# Fitting a minibinder to a MarR-type protein

The starting design is a 72-residue minibinder that lays two helices across helix, strand and loop residues of its target, an HTH marR-type domain-containing protein from Alphaproteobacteria.

Target sequence: MKAGAHSTDAATGPTTPGATPLRWDIIELLFFAYRDFVGDADHVLEEFGFGRAHHRVVHFVTRYPGLKVADLLDVLRITKQSLGRVLKQLLDEGYIVQKAGDNDRRQRLLFATAKGEALVAKLAGLQTARITRALDSIGPENADSVRRFLLGMIDHTDPDKVLEEILRGSRKTVKDSR

Starting design: MTEEEKKKVQKLLDEVKKNFEKSNKAHIYYYEKLEKDHGGDKELIDSFKGFNSKANELFWEAIEFLSDLLEQ

The predicted pose of the binder on its target:
Amino acid sequence: MKAGAHSTDAATGPTTPGATPLRWDIIELLFFAYRDFVGDADHVLEEFGFGRAHHRVVHFVTRYPGLKVADLLDVLRITKQSLGRVLKQLLDEGYIVQKAGDNDRRQRLLFATAKGEALVAKLAGLQTARITRALDSIGPENADSVRRFLLGMIDHTDPDKVLEEILRGSRKTVKDSR
Amino acid sequence: MTEEEKKKVQKLLDEVKKNFEKSNKAHIYYYEKLEKDHGGDKELIDSFKGFNSKANELFWEAIEFLSDLLEQ
């Protein structure tokens, strides 16, 4: 039987309860897109003896000056020991600095140095080039739809400090579309 | 602690924080020069990094200790 209930467009299949079609296409495309996206930066980072954890730390510290060490643990969802090893290298090699908090005396605040900012700008440039090529391939008028898709993939419940800032900026970007 | 003693501890904490920032600035400046001029000497570079790591550890220990005294 041709199973006359089957659609040739399985990706948009029926919404029958308990029979939602599996989106293997998107599941696997997310894996490959991420693999190649981080691969661009990996080549640059190898020259510095850095890995993906170093990249993530220096990125967020540069983007969000004054982040606490605790805030980074929440964003990265890594162990304190693992973060400590990464921070030590970045501090020792002059990419970031720590300052004691003024109002919260036990807080270790993080800031990028000029050296750290330069590295992040270089890495973000590579990432932006890949994103721009992908947007060009589907038409730049679809950029907002891509952004909304990504926001829909993110859990908005009890956001960490960085995600909270991103969500706040998204409201401003939509309103300030002129 | 008396109010006079709290003021002295607070002043010391402020000075420790200030010198921690100076130490960081000095490290960034001199590490860059050391790496440029002597980067191939790994033992020297690692020793310099080790000094910075130990100094940071001691600054944080002092900051935490003095902060705890003010909270008692």

The binder's first helix follows the target strand from Val97 to Ala100. Its second helix sets Trp60 against that strand and offers acidic side chains to target Arg106 and Arg108. Both helices reach the target's acidic pair, Asp92 and Glu93. Throughout, residues numbered up to 72 are the binder's, and higher numbers are the target's.

However plausible, the structures and binding effects described here are computed, not measured.

## 1. N52S/E64D/S67D

Problem: How does N52S/E64D/S67D, all in the second helix, compare with the starting design?

Solution: It is predicted to impair binding severely. Originally, Asn52 hydrogen-bonds to target Asp92, Glu64 forms a salt bridge with Arg108, and Ser67 rests against Arg105. The variant cannot be placed reliably on the target, so its contacts are unknown and no single mutation can be blamed. The start remains the running best.

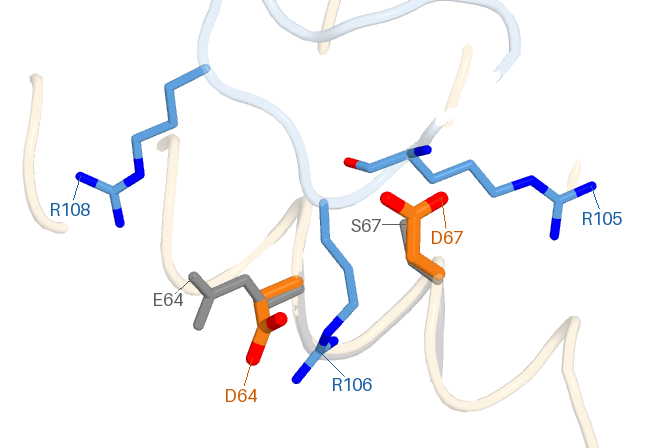
E64D and S67D laid onto the starting pose near target Arg105, Arg106 and Arg108, with old side chains gray, new ones orange and target residues blue. Dashes in these pictures mark polar contacts in a single prediction; the text follows the consensus of the predictions, so the two can differ.

## 2. K17A

Problem: What happens when K17A trims a first-helix lysine to alanine?

Solution: This is predicted to stabilize the complex greatly, and the variant becomes the running best. Lys17 touches target Ala100 and hydrogen-bonds to the Gly101 backbone, whereas Ala17 lies against Arg105. That arginine loses binder Ser67 but gains Leu13, a salt bridge with Asp14, and Ile63, which leaves Ala100. Removing a long, positive side chain probably lets Arg105 settle against the binder.

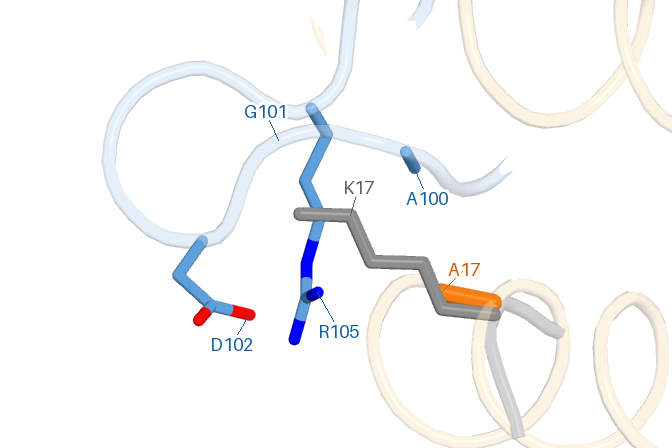
K17A beside target Ala100, Gly101, Asp102 and Arg105.

## 3. N52Q

Problem: N52Q keeps the amide but adds one carbon. Does that matter?

Solution: Yes, it is predicted to destabilize the complex sharply. Gln52 makes no lasting target contact, and the hydrogen bonds from both Asn52 and Ser53 to target Asp92 disappear. Hydrogen bonds demand precise geometry, so this site seems to depend on asparagine's reach.

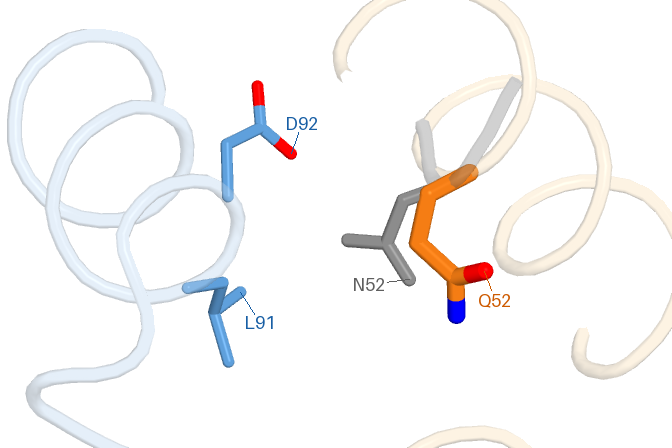
N52Q near target Leu91 and Asp92.

## 4. N24G

Problem: What follows when N24G removes a side chain from the first helix?

Solution: The mutation is predicted to improve binding and is carried forward. Asn24 leans on target Val97 and hydrogen-bonds to the Gln98 backbone, while Gly24 only grazes Val97. Binder Ile28 gains contact with Gly94 and Ser53 with Lys88, and Trp60 trades Gln98 and Lys99 for Arg106. Glycine usually costs helix stability, but the space it frees may allow a better overall fit.

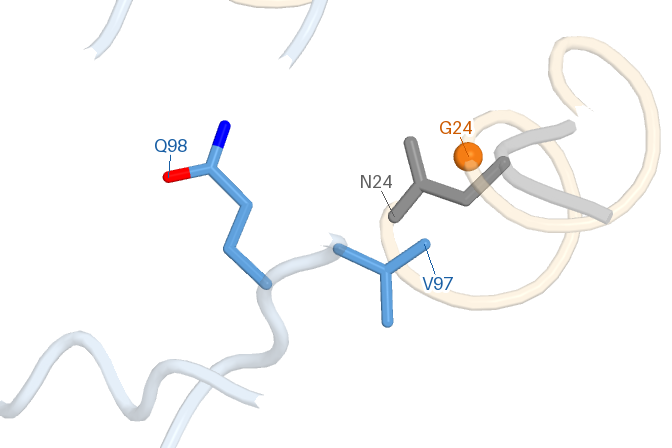
N24G opposite target Val97 and Gln98.

## 5. E21Y

Problem: How does E21Y, an aromatic ring in place of a first-helix acid, fare?

Solution: Predicted binding is about the same, so Glu21 stays. Tyrosine gives up a salt bridge with target Lys99 but touches Val97, Lys99 and Ser177, hydrogen-bonding to the Ser177 backbone. Binder Lys25 reaches Val97 as Ile28 leaves Gly94. The gains and losses may cancel.

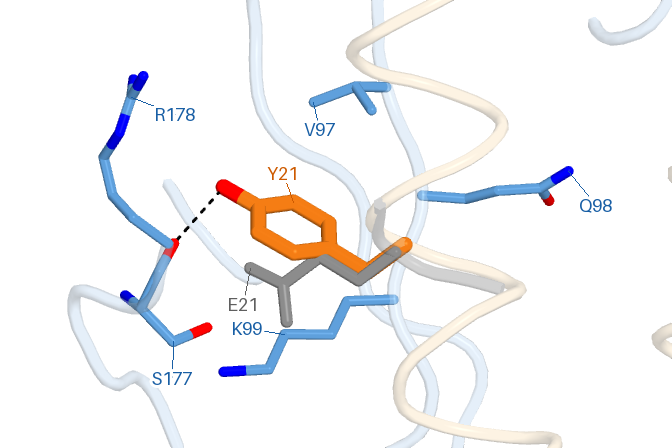
E21Y with target Val97, Lys99 and Ser177.

## 6. G50A

Problem: What does G50A, an added methyl group on the second helix, do?

Solution: It is predicted to leave the complex about as stable, and is not kept. Neither residue engages the target consistently, and alanine's greater helix preference brings no evident benefit.

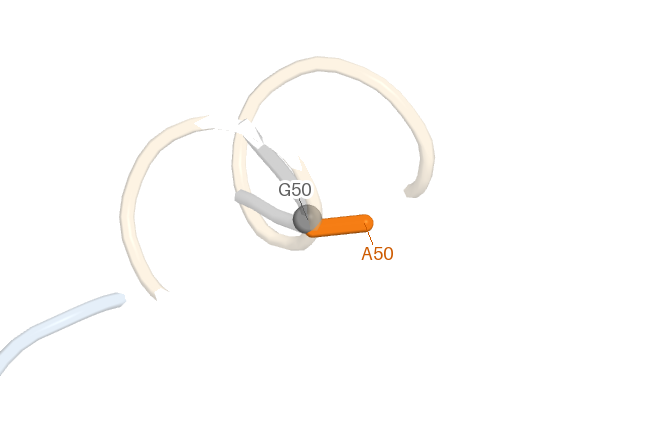
G50A, with no target residue near enough to draw.

## 7. F20L/I28V/Y31L

Problem: F20L/I28V/Y31L shrinks three first-helix side chains. What is the effect?

Solution: Together they are predicted to stabilize the complex, and all three join the running best. Leu20 keeps target Gln98 but releases Lys99, Val28 keeps Gly94 and Thr113 but releases Val97, and Leu31 still meets Glu93. Binder Asn56 gains a hydrogen bond to Gln98 and Lys49 presses against Glu93, although Glu21 loses its salt bridge and Glu35 nears the like-charged Glu93. Less bulk may seat the helices better, but the credit belongs to the set.

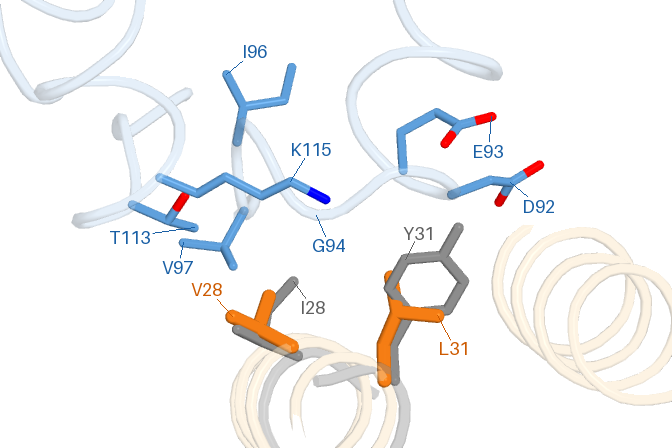
I28V and Y31L among target Glu93, Gly94, Val97 and Thr113.

## 8. E64V

Problem: What comes of replacing a second-helix acid through E64V?

Solution: Binding is predicted to hold steady, and the running best stands. Glu64 now forms a salt bridge with target Arg106, which Val64 merely brushes. Binder Asp68 and Glu71 also pair with that arginine, perhaps making one bridge dispensable.

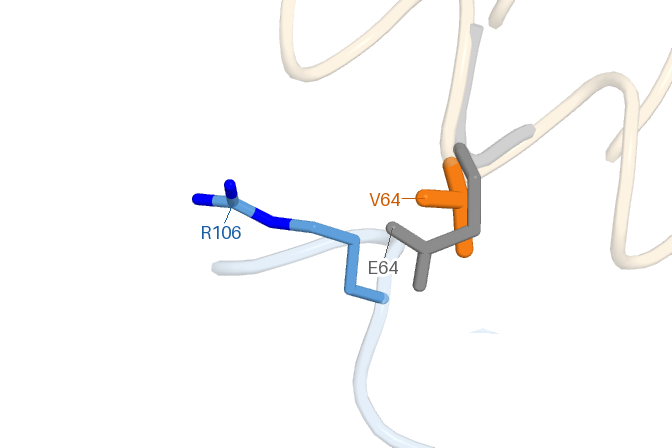
E64V beside target Arg106.

## 9. L31F

Problem: How does the first helix accommodate L31F?

Solution: Little change in stability is predicted, and Leu31 stays. Either side chain rests on target Glu93. Binder Glu35 no longer crowds that acid, while Trp60 loses contact with Arg106, possibly an even trade.

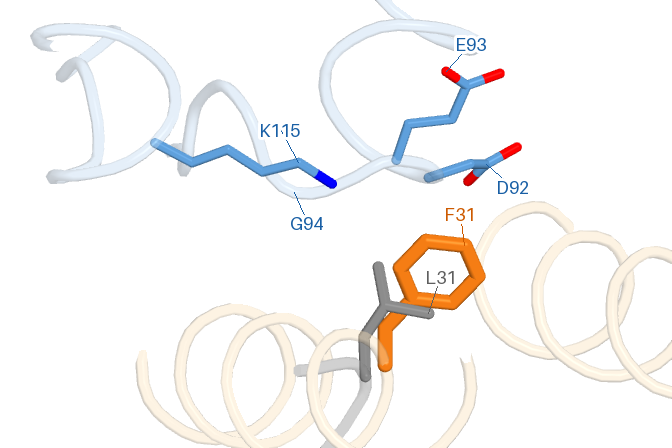
L31F near target Asp92, Glu93, Gly94 and Lys115.

## 10. A17F/H27K/E71Y

Problem: A17F/H27K/E71Y alters both helices. How does it compare?

Solution: The combination is predicted to destabilize the complex greatly. In the running best, Ala17 meets target Arg105, His27 touches Asp92 and hydrogen-bonds to its backbone, and Glu71 pairs with Arg106. No trustworthy bound arrangement emerges for the variant. Crowding by Phe17 or loss of the histidine's contacts could be responsible, but neither is tested alone.

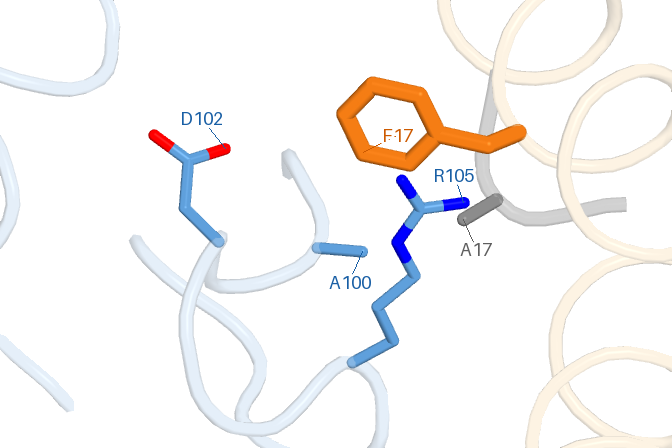
A17F with target Ala100, Asp102 and Arg105.

## 11. L13R/A17V/L31P

Problem: What does L13R/A17V/L31P, spread along the first helix, do?

Solution: It is predicted to impair binding heavily. Like Leu13, Arg13 touches target Arg105, but it brings a like charge. Val17 adds contact with Ala100, and Pro31 loses Glu93. The Asp14 salt bridge and the strand contacts of Leu20 and Glu21 vanish, though Trp60 gains Lys99. Repulsion, crowding and proline's disruption of the helix may each contribute.

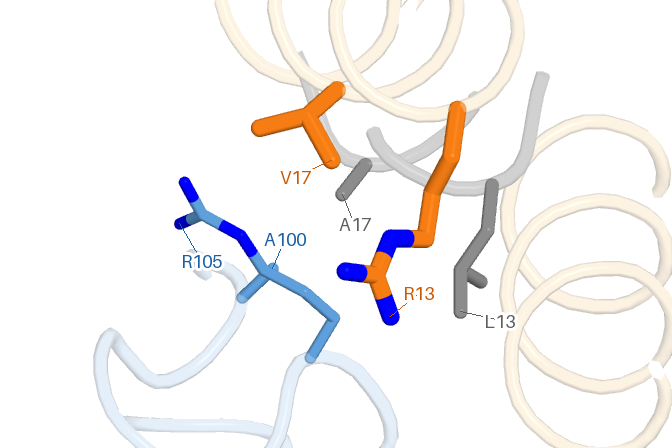
A17V and L13R beside target Ala100 and Arg105.

## 12. L31Y

Problem: What if L31Y restores the starting tyrosine?

Solution: The complex is predicted to be about equally stable, so leucine remains. Tyr31 also touches target Glu93, while binder Lys49 loses its packing there and Glu35 no longer sits close to it. This suggests that Y31L alone does not explain the gain in variant 7.

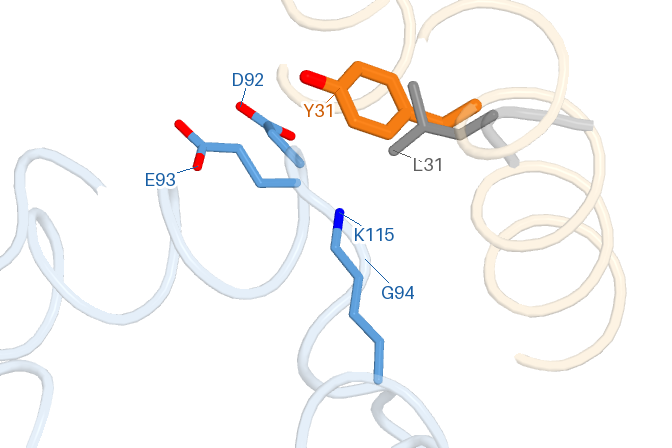
L31Y near target Asp92, Glu93, Gly94 and Lys115.

## 13. E71Y

Problem: How does E71Y, near the binder's end, behave on its own?

Solution: It makes no appreciable difference to predicted binding and is not kept. A salt bridge with target Arg106 gives way to tyrosine packing against the same residue. The loss in variant 10 therefore more likely involves A17F, H27K or both.

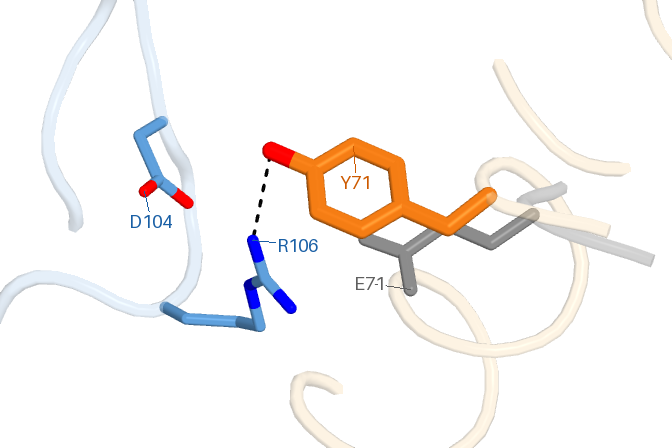
E71Y with target Asp104 and Arg106.

## 14. V28A

Problem: V28A shortens this first-helix side chain further. What results?

Solution: Modelled stability is essentially unchanged, and Val28 stays. Valine sits against target Gly94 and Thr113, whereas alanine only skims those residues and Val97. Snug packing here appears to be optional.

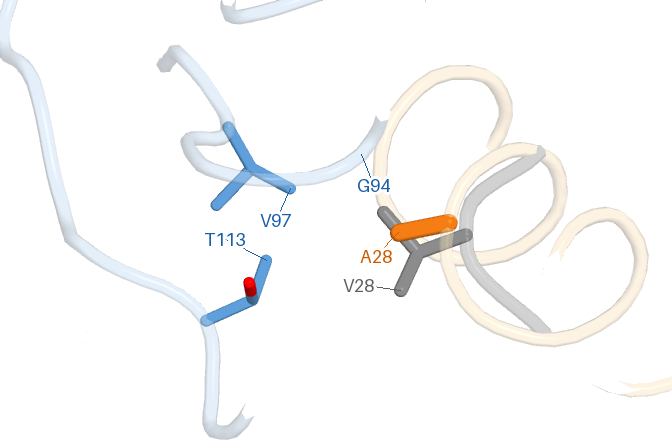
V28A facing target Gly94, Val97 and Thr113.

## 15. A17R

Problem: What is the effect of A17R, a long basic side chain on the first helix?

Solution: It is predicted to impair binding, so Ala17 stays. Arg17 adds a salt bridge with target Asp102 and hydrogen bonds to the Ala100 and Gly101 backbones. However, its contact with Arg105 puts two positive charges together, and binder Val28 loses Gly94. As with lysine, charge and bulk beside Arg105 seem to outweigh the extra bonds.

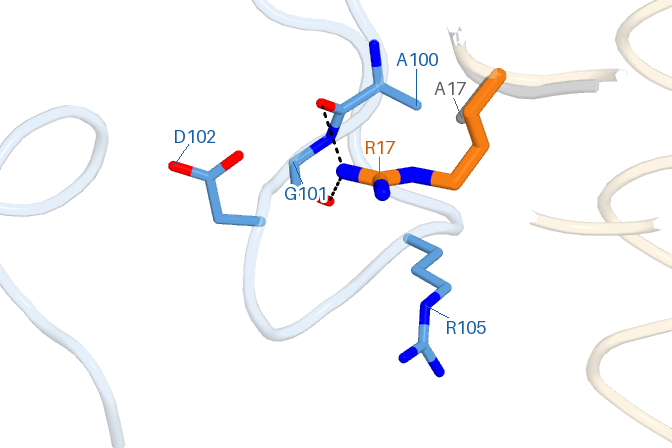
A17R among target Ala100, Gly101, Asp102 and Arg105.

## 16. L20F/K49Y/E71M

Problem: L20F/K49Y/E71M restores one ring and removes two charges. How does it fare?

Solution: Predicted binding is level with the running best, which stands. Phe20 touches target Lys99 as well as Gln98. Tyr49 still lies against Asp92 and Glu93, and Met71 against Arg106, both without salt bridges. Binder Glu21 regains its bridge to Lys99, while Asn56 and Trp60 lose the hydrogen bonds they make to Gln98 in the running best. Opposing effects could be hidden in this set.

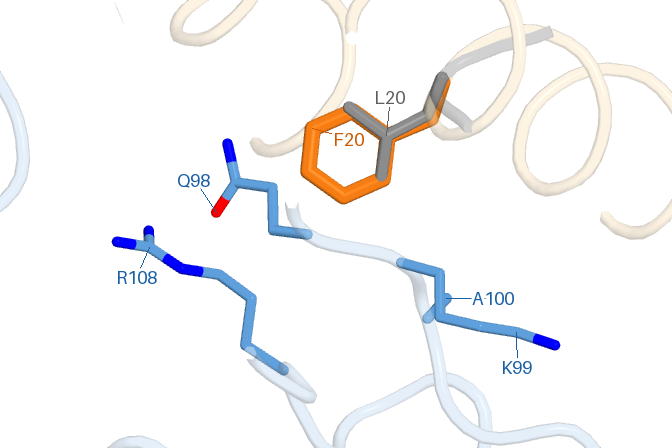
L20F near target Gln98, Lys99, Ala100 and Arg108.

## 17. F48V

Problem: Does removing a second-helix ring through F48V matter?

Solution: No real change in binding is predicted, and Phe48 stays. Neither side chain has a persistent target contact, which fits a position outside the interface.

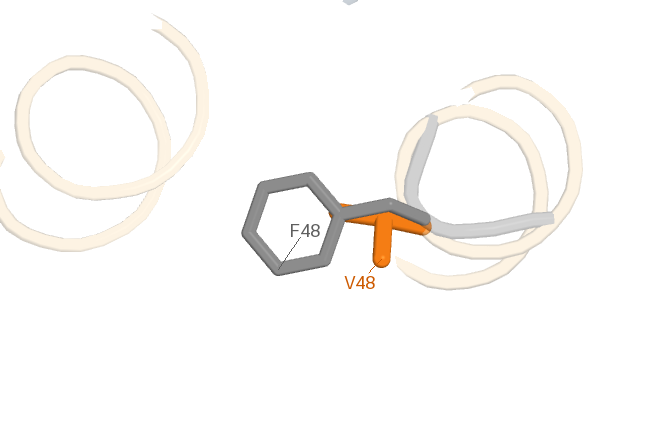
F48V, with no target residue close enough to show.

## 18. E64K

Problem: What happens when E64K reverses a charge on the second helix?

Solution: The complex is predicted to be about as stable as before, so Glu64 stays. Lys64 forfeits the salt bridge and scarcely reaches target Arg106. The flexible lysine may avoid repulsion by turning away, and the result agrees with E64V.

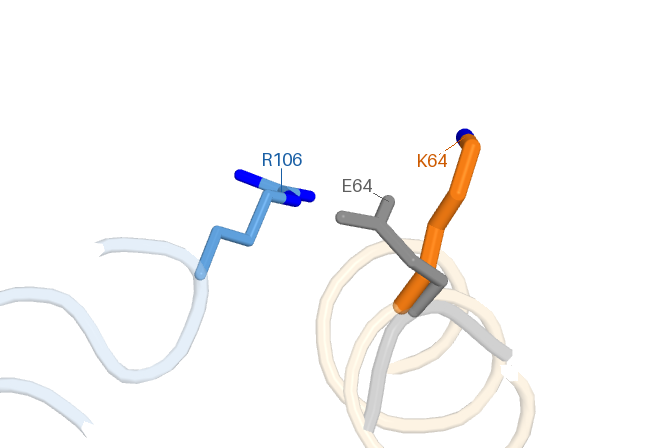
E64K beside target Arg106.

## What this target wants

The best design overall is variant 7, carrying K17A/F20L/N24G/I28V/Y31L. It is predicted to bind far better than the start.

Final design: MTEEEKKKVQKLLDEVAKNLEKSGKAHVYYLEKLEKDHGGDKELIDSFKGFNSKANELFWEAIEFLSDLLEQ

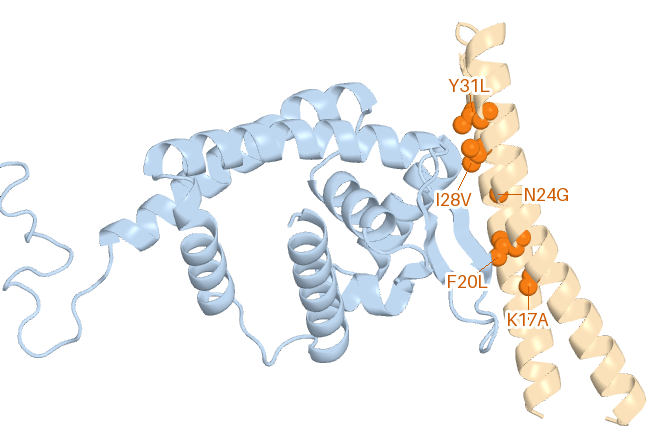
The final complex, with the target pale blue, the binder pale orange and side chains that differ from the start as orange spheres.

The predictions favor leaving room for target Arg105, with a small alanine at binder position 17, nonpolar Leu13 and Ile63 nearby, and Asp14 supplying the opposite charge. At target Asp92, they favor asparagine at position 52, accompanied by hydrogen bonds from Ser53 and His27. Between these sites, Trp60 spans strand and loop residues and Asn56 bonds to Gln98, although neither is varied here.

Along the first helix, the predictions prefer modest bulk: glycine at 24, and Leu20, Val28 and Leu31 as a group. Position 31 also accepts aromatic rings, and 28 accepts alanine. The individual salt bridges from positions 21, 64 and 71 appear replaceable.

The predictions argue against long, positive side chains at 17 and a longer amide at 52. On the weaker evidence of combined mutations, they also discourage arginine at 13, phenylalanine at 17, lysine at 27 and proline at 31. Overall, they favor side chains of suitable size and charge over those that simply add contacts.